Side-chain swaps in a minibinder against ATP synthase subunit delta

The target is ATP synthase subunit delta from a Deltaproteobacteria bacterium.

Target sequence: MKNLILAKRYARALLTIGQEDKKYKKYGEELDVFVGFLKENPEVENAISNPRYPVENRQNVLKIIVEKLGLSNAVQRFLALVLEKKRMPYIASICECYHSLVDDLENISRAKIISAVPLEEKALSSITNALEKIVGRKIIAETETDSDIIGGVIAKVGDLVFDGSVKTQLLNIKENLKRGE

Starting binder sequence: GRRLRRLLRRLEKNPKFKVLREFLADRGVSPKVARKIIRALGRLVKNDDDDDDDEFDKDLERLARELRKHFSEEDFVFLFLEFIAFFFGDEDQ

The two are predicted to dock like this:
Amino acid sequence: MKNLILAKRYARALLTIGQEDKKYKKYGEELDVFVGFLKENPEVENAISNPRYPVENRQNVLKIIVEKLGLSNAVQRFLALVLEKKRMPYIASICECYHSLVDDLENISRAKIISAVPLEEKALSSITNALEKIVGRKIIAETETDSDIIGGVIAKVGDLVFDGSVKTQLLNIKENLKRGE
Amino acid sequence: GRRLRRLLRRLEKNPKFKVLREFLADRGVSPKVARKIIRALGRLVKNDDDDDDDEFDKDLERLARELRKHFSEEDFVFLFLEFIAFFFGDEDQ
Repeated sequence: MKNLILAKRYARALLTIGQEDKKYKKYGEELDVFVGFLKENPEVENAISNPRYPVENRQNVLKIIVEKLGLSNAVQRFLALVLEKKRMPYIASICECYHSLVDDLENISRAKIISAVPLEEKALSSITNALEKIVGRKIIAETETDSDIIGGVIAKVGDLVFDGSVKTQLLNIKENLKRGE
Repeated sequence: GRRLRRLLRRLEKNPKFKVLREFLADRGVSPKVARKIIRALGRLVKNDDDDDDDEFDKDLERLARELRKHFSEEDFVFLFLEFIAFFFGDEDQ
């Protein structure tokens, strides 16, 4: 609870800045670049997050990174604050919270669409449009393949699950036969 | 009142608050505007331990609006982040 609340508050602070200057989407992309850089460079992540190192050294390393990555002034200052408050280990959580807050601001829901084989673009578009009508929000689909699905598609949006698999289709046929259809 | 005076004493002990006051004075901020900014900051400090995200978000927006009224985009970013640094717990765990 404490760490999630803190991550959301840091993310809200950056979003507040990004709403005022209309750059909140850009700031989200910059956070992704920074988090991705740390994941690819574990030694660098340790150098800025490990409290055994002097804070001034950690701050100098951070400054080099954010300049190398070409991050905006707002994000550079934000990351410096995160480091100063010893919250750098939570930067990935902060980034996730930031994107969730941006999605809410833009009335967007994220959908996971699971299929046995990669979906064609027309099929993906049709599923996405149907979900948008049901949910009442813009849908951004993230596709996944799962060979254990015999056929069809499963769509997950938050807690909602839409199961268009072959199993569900067979159950629907079975129910129609019971009703004399 | 009493809680506001305690807040002001805590802020005045922080060396960063002195820098922020000097920055505001250098930009020609009137005492009236300075008091509005400090009051908005005080609301955030009061709600820092509260789990109610709606009140925290409202107080952030209030502080941002006060700063945006009086400062350019670059000064706004600097001041906003420096002011909210007082709220984010800085104690080691």

All structures and binding effects here are computed, and only experiments could confirm them.

The first mutant carries two swaps, E73S and D92Y. Binder Glu73 forms a salt bridge with target Lys23 but lies near the like charge of Asp21, while binder Asp92, in a loop, pairs with target Lys86. Together the swaps are predicted to leave binding about the same. Neither new residue keeps a steady contact, and binder Gly89 loses a backbone hydrogen bond to target Arg87. These links may be worth little, or relief of the repulsion may offset their loss. The starting design remains the parent sequence, on which the next mutant is built.

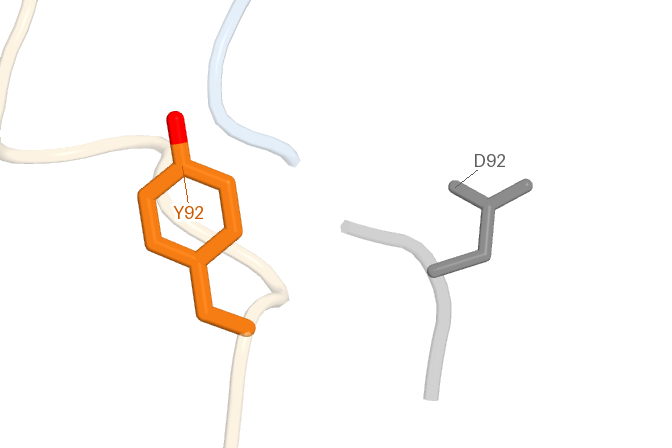
D92Y, with the old binder laid onto the new pose, shows the old side chain in gray and the new in orange; target residues, blue in close-ups, are too distant to be drawn here. Here and below, any dashes link polar atoms that lie close in one sampled model; the description keeps to bonds found in a majority of the models.

F78D puts a carboxylate on binder helix 5, in place of a ring that rests against target Arg77. Predicted binding is essentially unchanged, so Phe78 stays. Aspartate still touches Arg77 and adds a salt bridge, but an exposed charge pair may gain no more than the ring's packing already supplies.

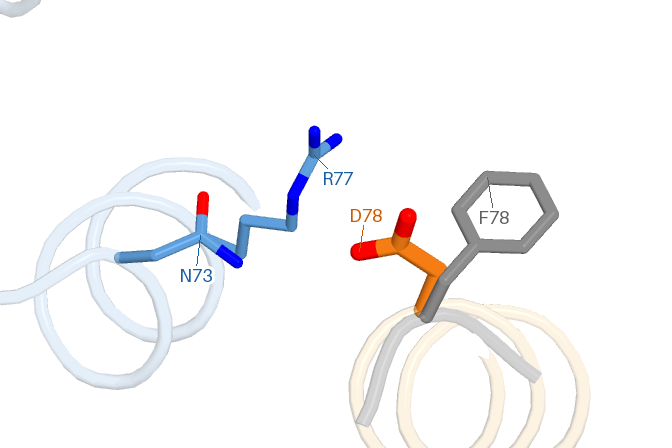
F78D is shown with target Asn73 and Arg77.

On binder helix 4, F56S replaces a phenylalanine that lies against target Arg9. This swap is predicted to weaken binding and is dropped. The mutant cannot be placed reliably on the target, so its contacts are unknown. A flat ring offers an arginine a broad surface to lean on, which a small serine probably cannot match.

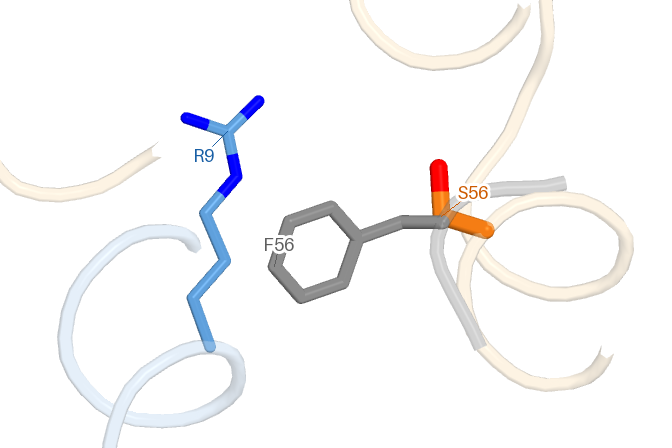
F56S appears beside target Arg9.

The next mutant combines E73R, which reverses the charge facing target Asp21 and Lys23, with D90S, which removes a loop aspartate paired with target Lys85. The prediction is for weaker binding, and neither swap is kept. No dependable bound arrangement emerges. Arginine might suit Asp21 yet repel Lys23, and serine cannot form the loop's salt bridge, but the two effects cannot be separated.

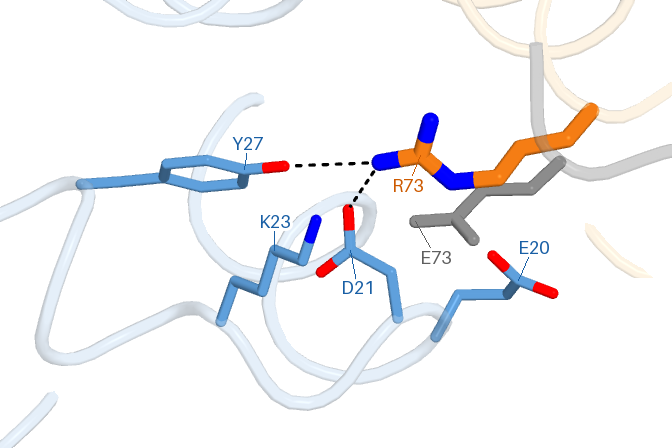
E73R is drawn among target Glu20, Asp21, Lys23 and Tyr27.

D50I and F78Y come together. Binder Asp50, on helix 3, has no steady partner on the target, while Phe78 leans on target Arg77. The pair makes little difference to computed binding, and the parent sequence stands. Ile50 finds no lasting contact, Tyr78 packs much as phenylalanine does, and binder Asp48 loses its salt bridge to target Arg9. Position 78 appears tolerant of quite different side chains.

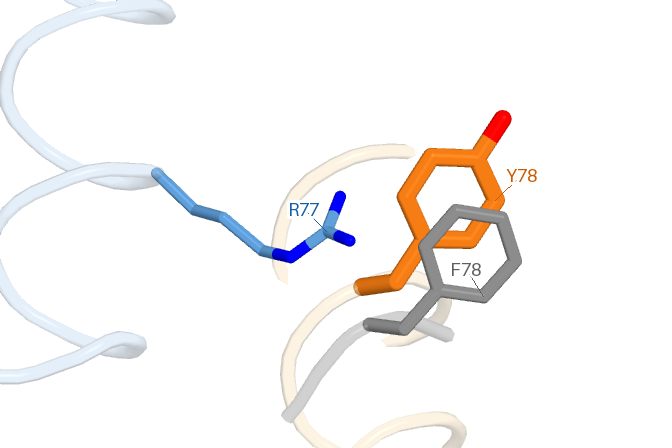
F78Y is shown next to target Arg77.

D53E adds one methylene group to an aspartate on binder helix 4 that only grazes target Lys8 and Arg9. The swap is predicted to strengthen binding, and it enters the parent sequence. Glu53 forms a salt bridge with Arg9. Since the charge is the same, reach is the likely explanation: the longer side chain can carry its carboxylate to a partner that aspartate falls just short of.

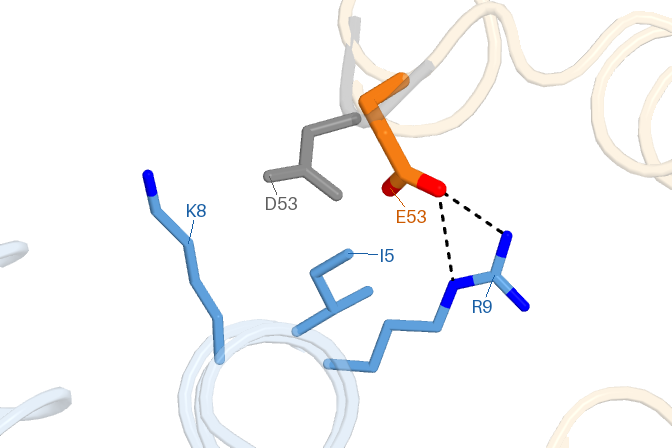
D53E is pictured with target Ile5, Lys8 and Arg9.

L81F and F88V enlarge one hydrophobic side chain and shrink another. Binder Leu81, on helix 5, sits against target Ile17, Arg77 and Leu81, and binder Phe88, in the following loop, covers target Arg9, Tyr10 and Leu81. Binding is expected to weaken, so both swaps are set aside. Phe81 reaches further, adding target Ala13, Leu14 and Phe78, whereas Val88 gives up the ring's packing and makes only a backbone hydrogen bond to target Lys85. Binder Val77 also loses touch with Ile17. Crowding at 81 or lost coverage at 88 could be responsible; either way, extra contacts at one position do not guarantee a better design.

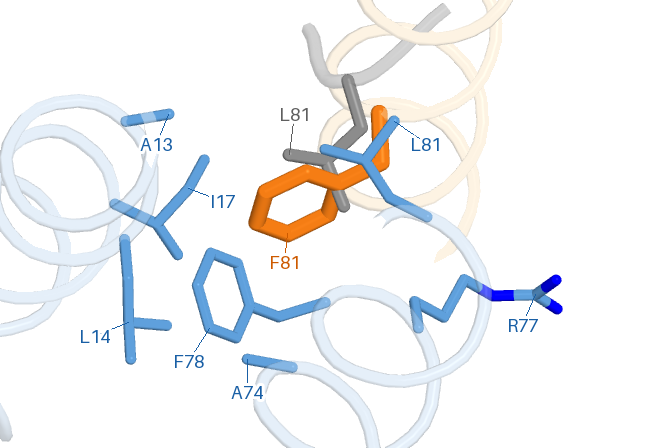
L81F is surrounded by target Ala13, Leu14, Ile17, Ala74, Arg77, Phe78 and Leu81.

F80Y and I84A lie one turn apart on binder helix 5. Phe80 contacts target Ala13, Thr16 and Ile17, and Ile84 also presses on Ala13. This mutant is predicted to bind more strongly, and both swaps are carried forward. Tyr80 retains the ring's packing and adds hydrogen bonds to Thr16 and the backbone of Ala13, while Ala84 has no steady contact. Elsewhere, binder Arg68 and Glu74 gain salt bridges to target Glu20 and Arg77, respectively, and binder Glu73 loses its bridge to Lys23. The smaller alanine may make room for the new hydroxyl, though neither swap can take the credit alone.

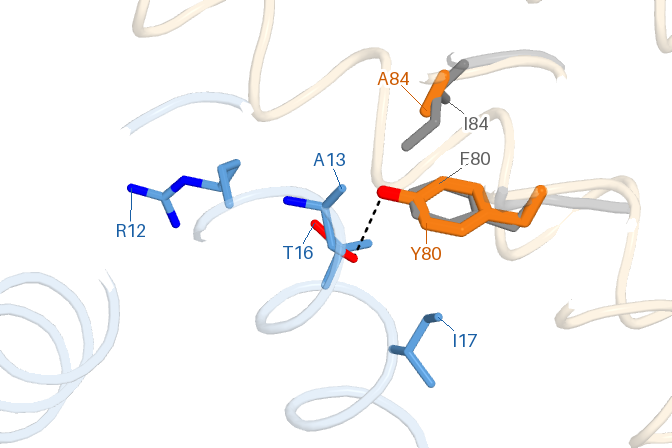
F80Y and I84A are shown with target Arg12, Ala13, Thr16 and Ile17.

Y80G removes that tyrosine side chain, which touches target Ala13, Thr16 and Ile17. Predicted binding weakens sharply, and the parent sequence keeps Tyr80. The mutant has no trustworthy placement on the target. Glycine offers no side chain for packing or hydrogen bonding, and its flexibility may also loosen helix 5.

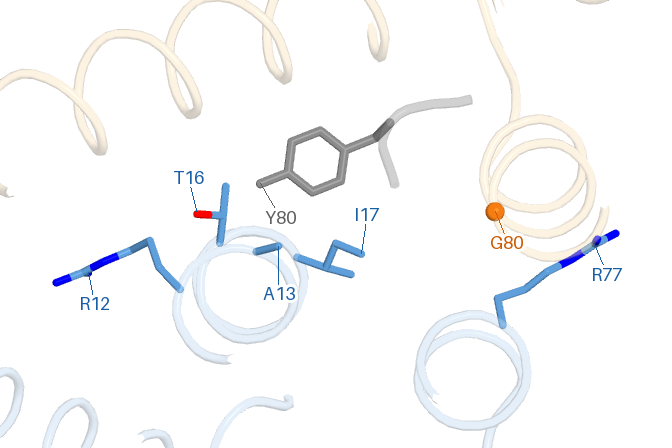
Y80G, laid onto the parent's pose, is shown with target Arg12, Ala13, Thr16, Ile17 and Arg77.

E74F exchanges the binder glutamate paired with target Arg77 for an aromatic ring. It is predicted to weaken binding greatly and is discarded. How this mutant would sit on the target is uncertain. Although a ring can lie against Arg77 from position 78, position 74 seems to call for the opposite charge, or at least a polar side chain.

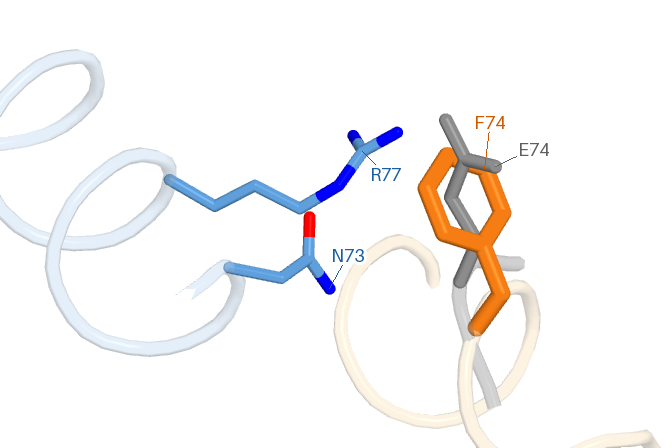
E74F appears with target Asn73 and Arg77.

K16R preserves the positive charge of a lysine on binder helix 2 that bridges to target Glu84. Modelled binding weakens, so Lys16 is retained. Arginine still makes the bridge, and binder Glu61 gains one to target Arg12. However, the bridges from binder Arg68 and Glu74 disappear, along with the hydrogen bond from Tyr80 to the target backbone. The bulkier charged group may shift the binder enough to disturb distant contacts.

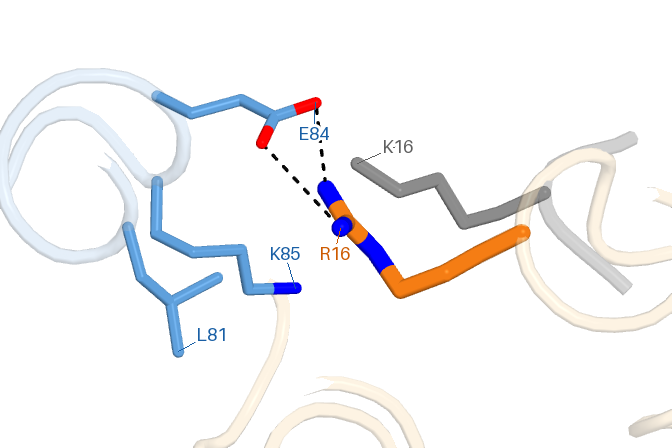
K16R is drawn with target Leu81, Glu84 and Lys85.

E73N neutralizes binder Glu73, whose only notable interaction in the parent sequence is its closeness to the negative charge of target Asp21. The result is a large predicted weakening, and the swap is rejected. Asn73 has no steady contact, and the same links from binder Arg68, Glu74 and Tyr80 are lost as with K16R. Local contacts do not explain this. Asparagine may suit the helix poorly; a strict need for negative charge is less likely, since serine is tolerated here alongside D92Y in the starting design.

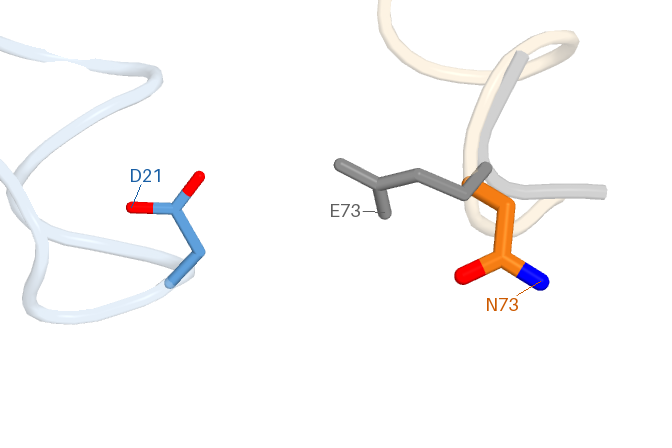
E73N is shown near target Asp21.

Y80H puts a smaller polar ring in place of the tyrosine that packs against target Ala13, Thr16 and Ile17 and hydrogen-bonds to the first two. The swap is predicted to strengthen binding and joins the parent sequence. His80 keeps the hydrogen bond to Thr16 and the contact with Ile17 but lets go of Ala13. On binder helix 4, Leu60 and Ala64 now meet Thr16, and Arg65 meets target Glu20, although salt bridges from binder Arg68 and Asp90 are lost. The compact ring plausibly lets helix 4 settle closer while still satisfying the threonine hydroxyl.

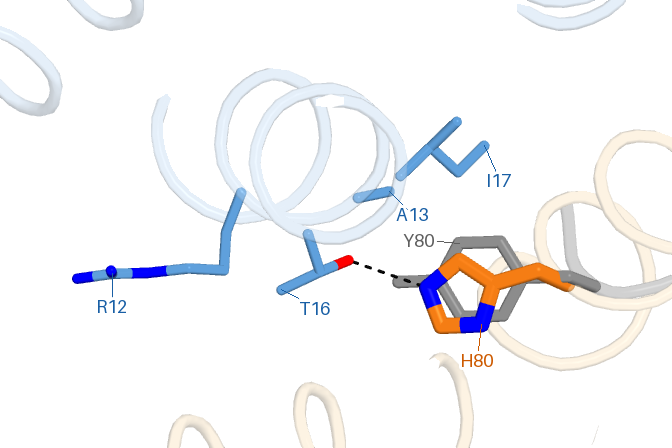
Y80H is pictured with target Arg12, Ala13, Thr16 and Ile17.

Another mutant introduces two isoleucines, V77I and F88I. Binder Val77 nestles against target Ile17, Ala74 and Arg77, while binder Phe88 now spans target Arg9, Tyr10, Ala13 and Leu81. Computed binding is weaker, and the parent sequence is unchanged. Ile77 keeps the valine's partners, but Ile88 reaches only Arg9 and Tyr10, and binder Lys16 loses its bridge to target Glu84. Reduced coverage at 88 is a reasonable suspect, though this mutant alone cannot settle the matter.

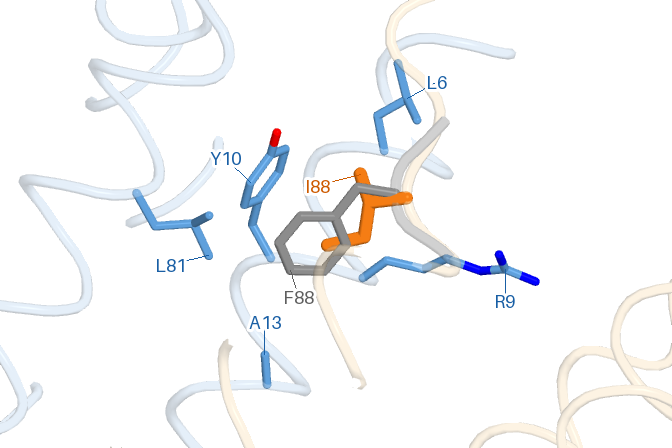
F88I is shown among target Leu6, Arg9, Tyr10, Ala13 and Leu81.

A84M places a long, flexible side chain where binder Ala84 just brushes target Ala13. This is predicted to weaken binding, so alanine stays. Met84 does pack against Ala13, and binder Glu73 regains its bridge to target Lys23, but binder Arg68 loses its hold on target Asp21 and the backbone of Glu20. Bulk at 84 may prop the helices apart, which would also fit the earlier gain from the mutant containing I84A.

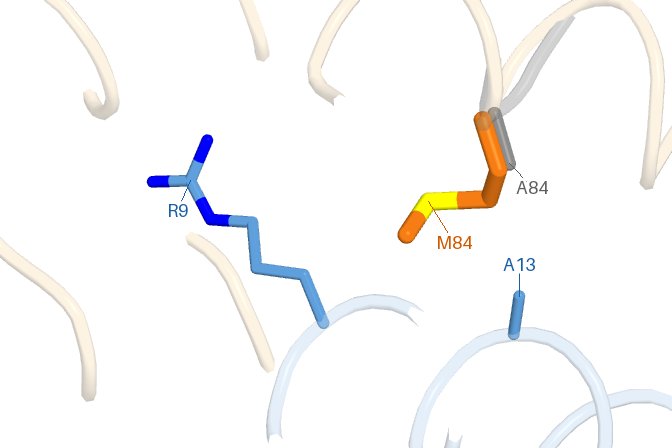
A84M appears beside target Arg9 and Ala13.

V77I is now made alone, slightly enlarging the valine that contacts target Ile17, Ala74 and Arg77. Predicted binding holds about level, and the swap is not adopted. Ile77 still touches Ile17 and Ala74, though no longer Arg77. This points to F88I as the likely source of the loss in the double mutant, and supports a preference for the broad aromatic ring at 88.

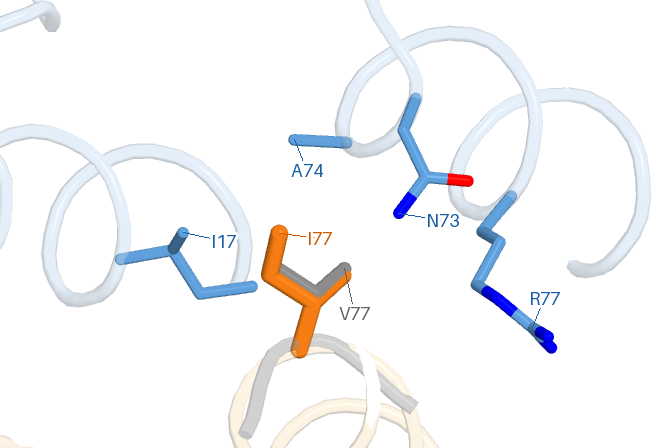
V77I is drawn with target Ile17, Asn73, Ala74 and Arg77.

F56K substitutes lysine for the binder ring resting on target Arg9. Binding is expected to be much weaker, and Phe56 is kept. No convincing bound structure is found. Lysine, like serine, lacks the flat packing surface, and it probably adds repulsion by bringing a positive charge close to the arginine.

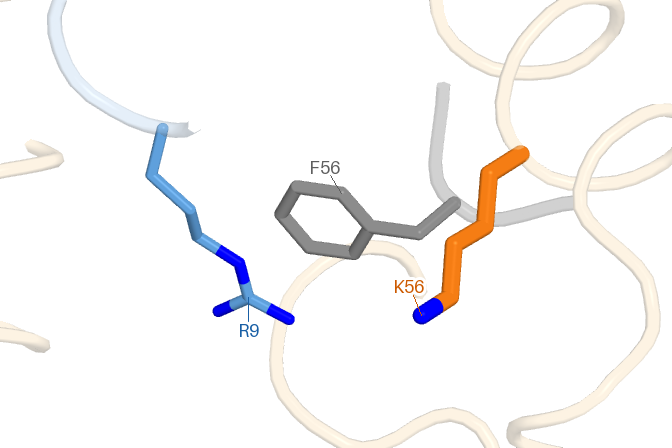
F56K, laid onto the parent's pose, is shown with target Arg9.

L60Y enlarges a leucine on binder helix 4 that fits against target Arg12 and Thr16. The swap is predicted to weaken binding severely and is left out. With no reliable model of this complex, the reason is uncertain, but a long, rigid ring may not fit where the helices approach closely.

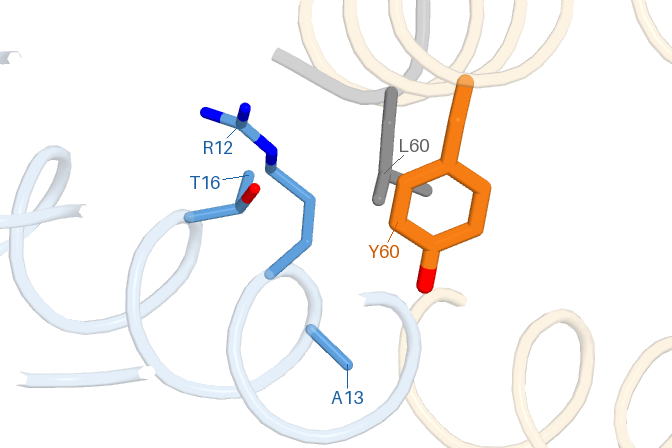
L60Y is pictured with target Arg12, Ala13 and Thr16.

The best design overall carries D53E, F80H and I84A relative to the start, with position 80 changing by way of tyrosine. It is predicted to bind far more strongly than the starting design, and its interface is modelled with confidence.

Final binder sequence: GRRLRRLLRRLEKNPKFKVLREFLADRGVSPKVARKIIRALGRLVKNDDDDDEDEFDKDLERLARELRKHFSEEDFVFLHLEFAAFFFGDEDQ

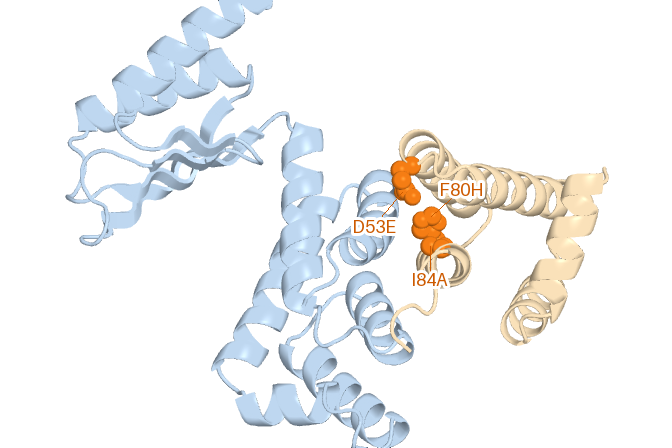
The whole final complex shows the target in pale blue and the binder in pale orange, with side chains that differ from the start as orange spheres.

Against this target, the predictions favor a closely fitted, mostly hydrophobic center supplied by binder helix 5 and the loop after it. Binder Val77 and Leu81 cover the patch around target Ile17, Ala74 and Phe78, and an aromatic ring at binder position 88 spans target Arg9, Tyr10, Ala13 and Leu81. Position 80 does best with a compact ring that can hydrogen-bond to target Thr16, accompanied by a small residue at 84. On helix 4, the favored choices are phenylalanine at 56 against target Arg9 and leucine at 60 against Arg12 and Thr16.

Around that center, the predictions favor complementary charges with enough reach. Binder Asp48 and Glu53 pair with target Arg9, Asp57 with target Arg12, Glu74 with target Arg77, Lys16 with target Glu84, and Arg65 with target Glu20. Binder position 78 is forgiving, and 77 accepts isoleucine. The changes to avoid are removing the rings at 56, 80 and probably 88, adding bulk at 60 or 84, and trading the acid at 74 for a hydrophobic ring. Even mild-looking swaps, such as arginine at 16 or asparagine at 73, are predicted to weaken binding, with contacts lost elsewhere along the interface.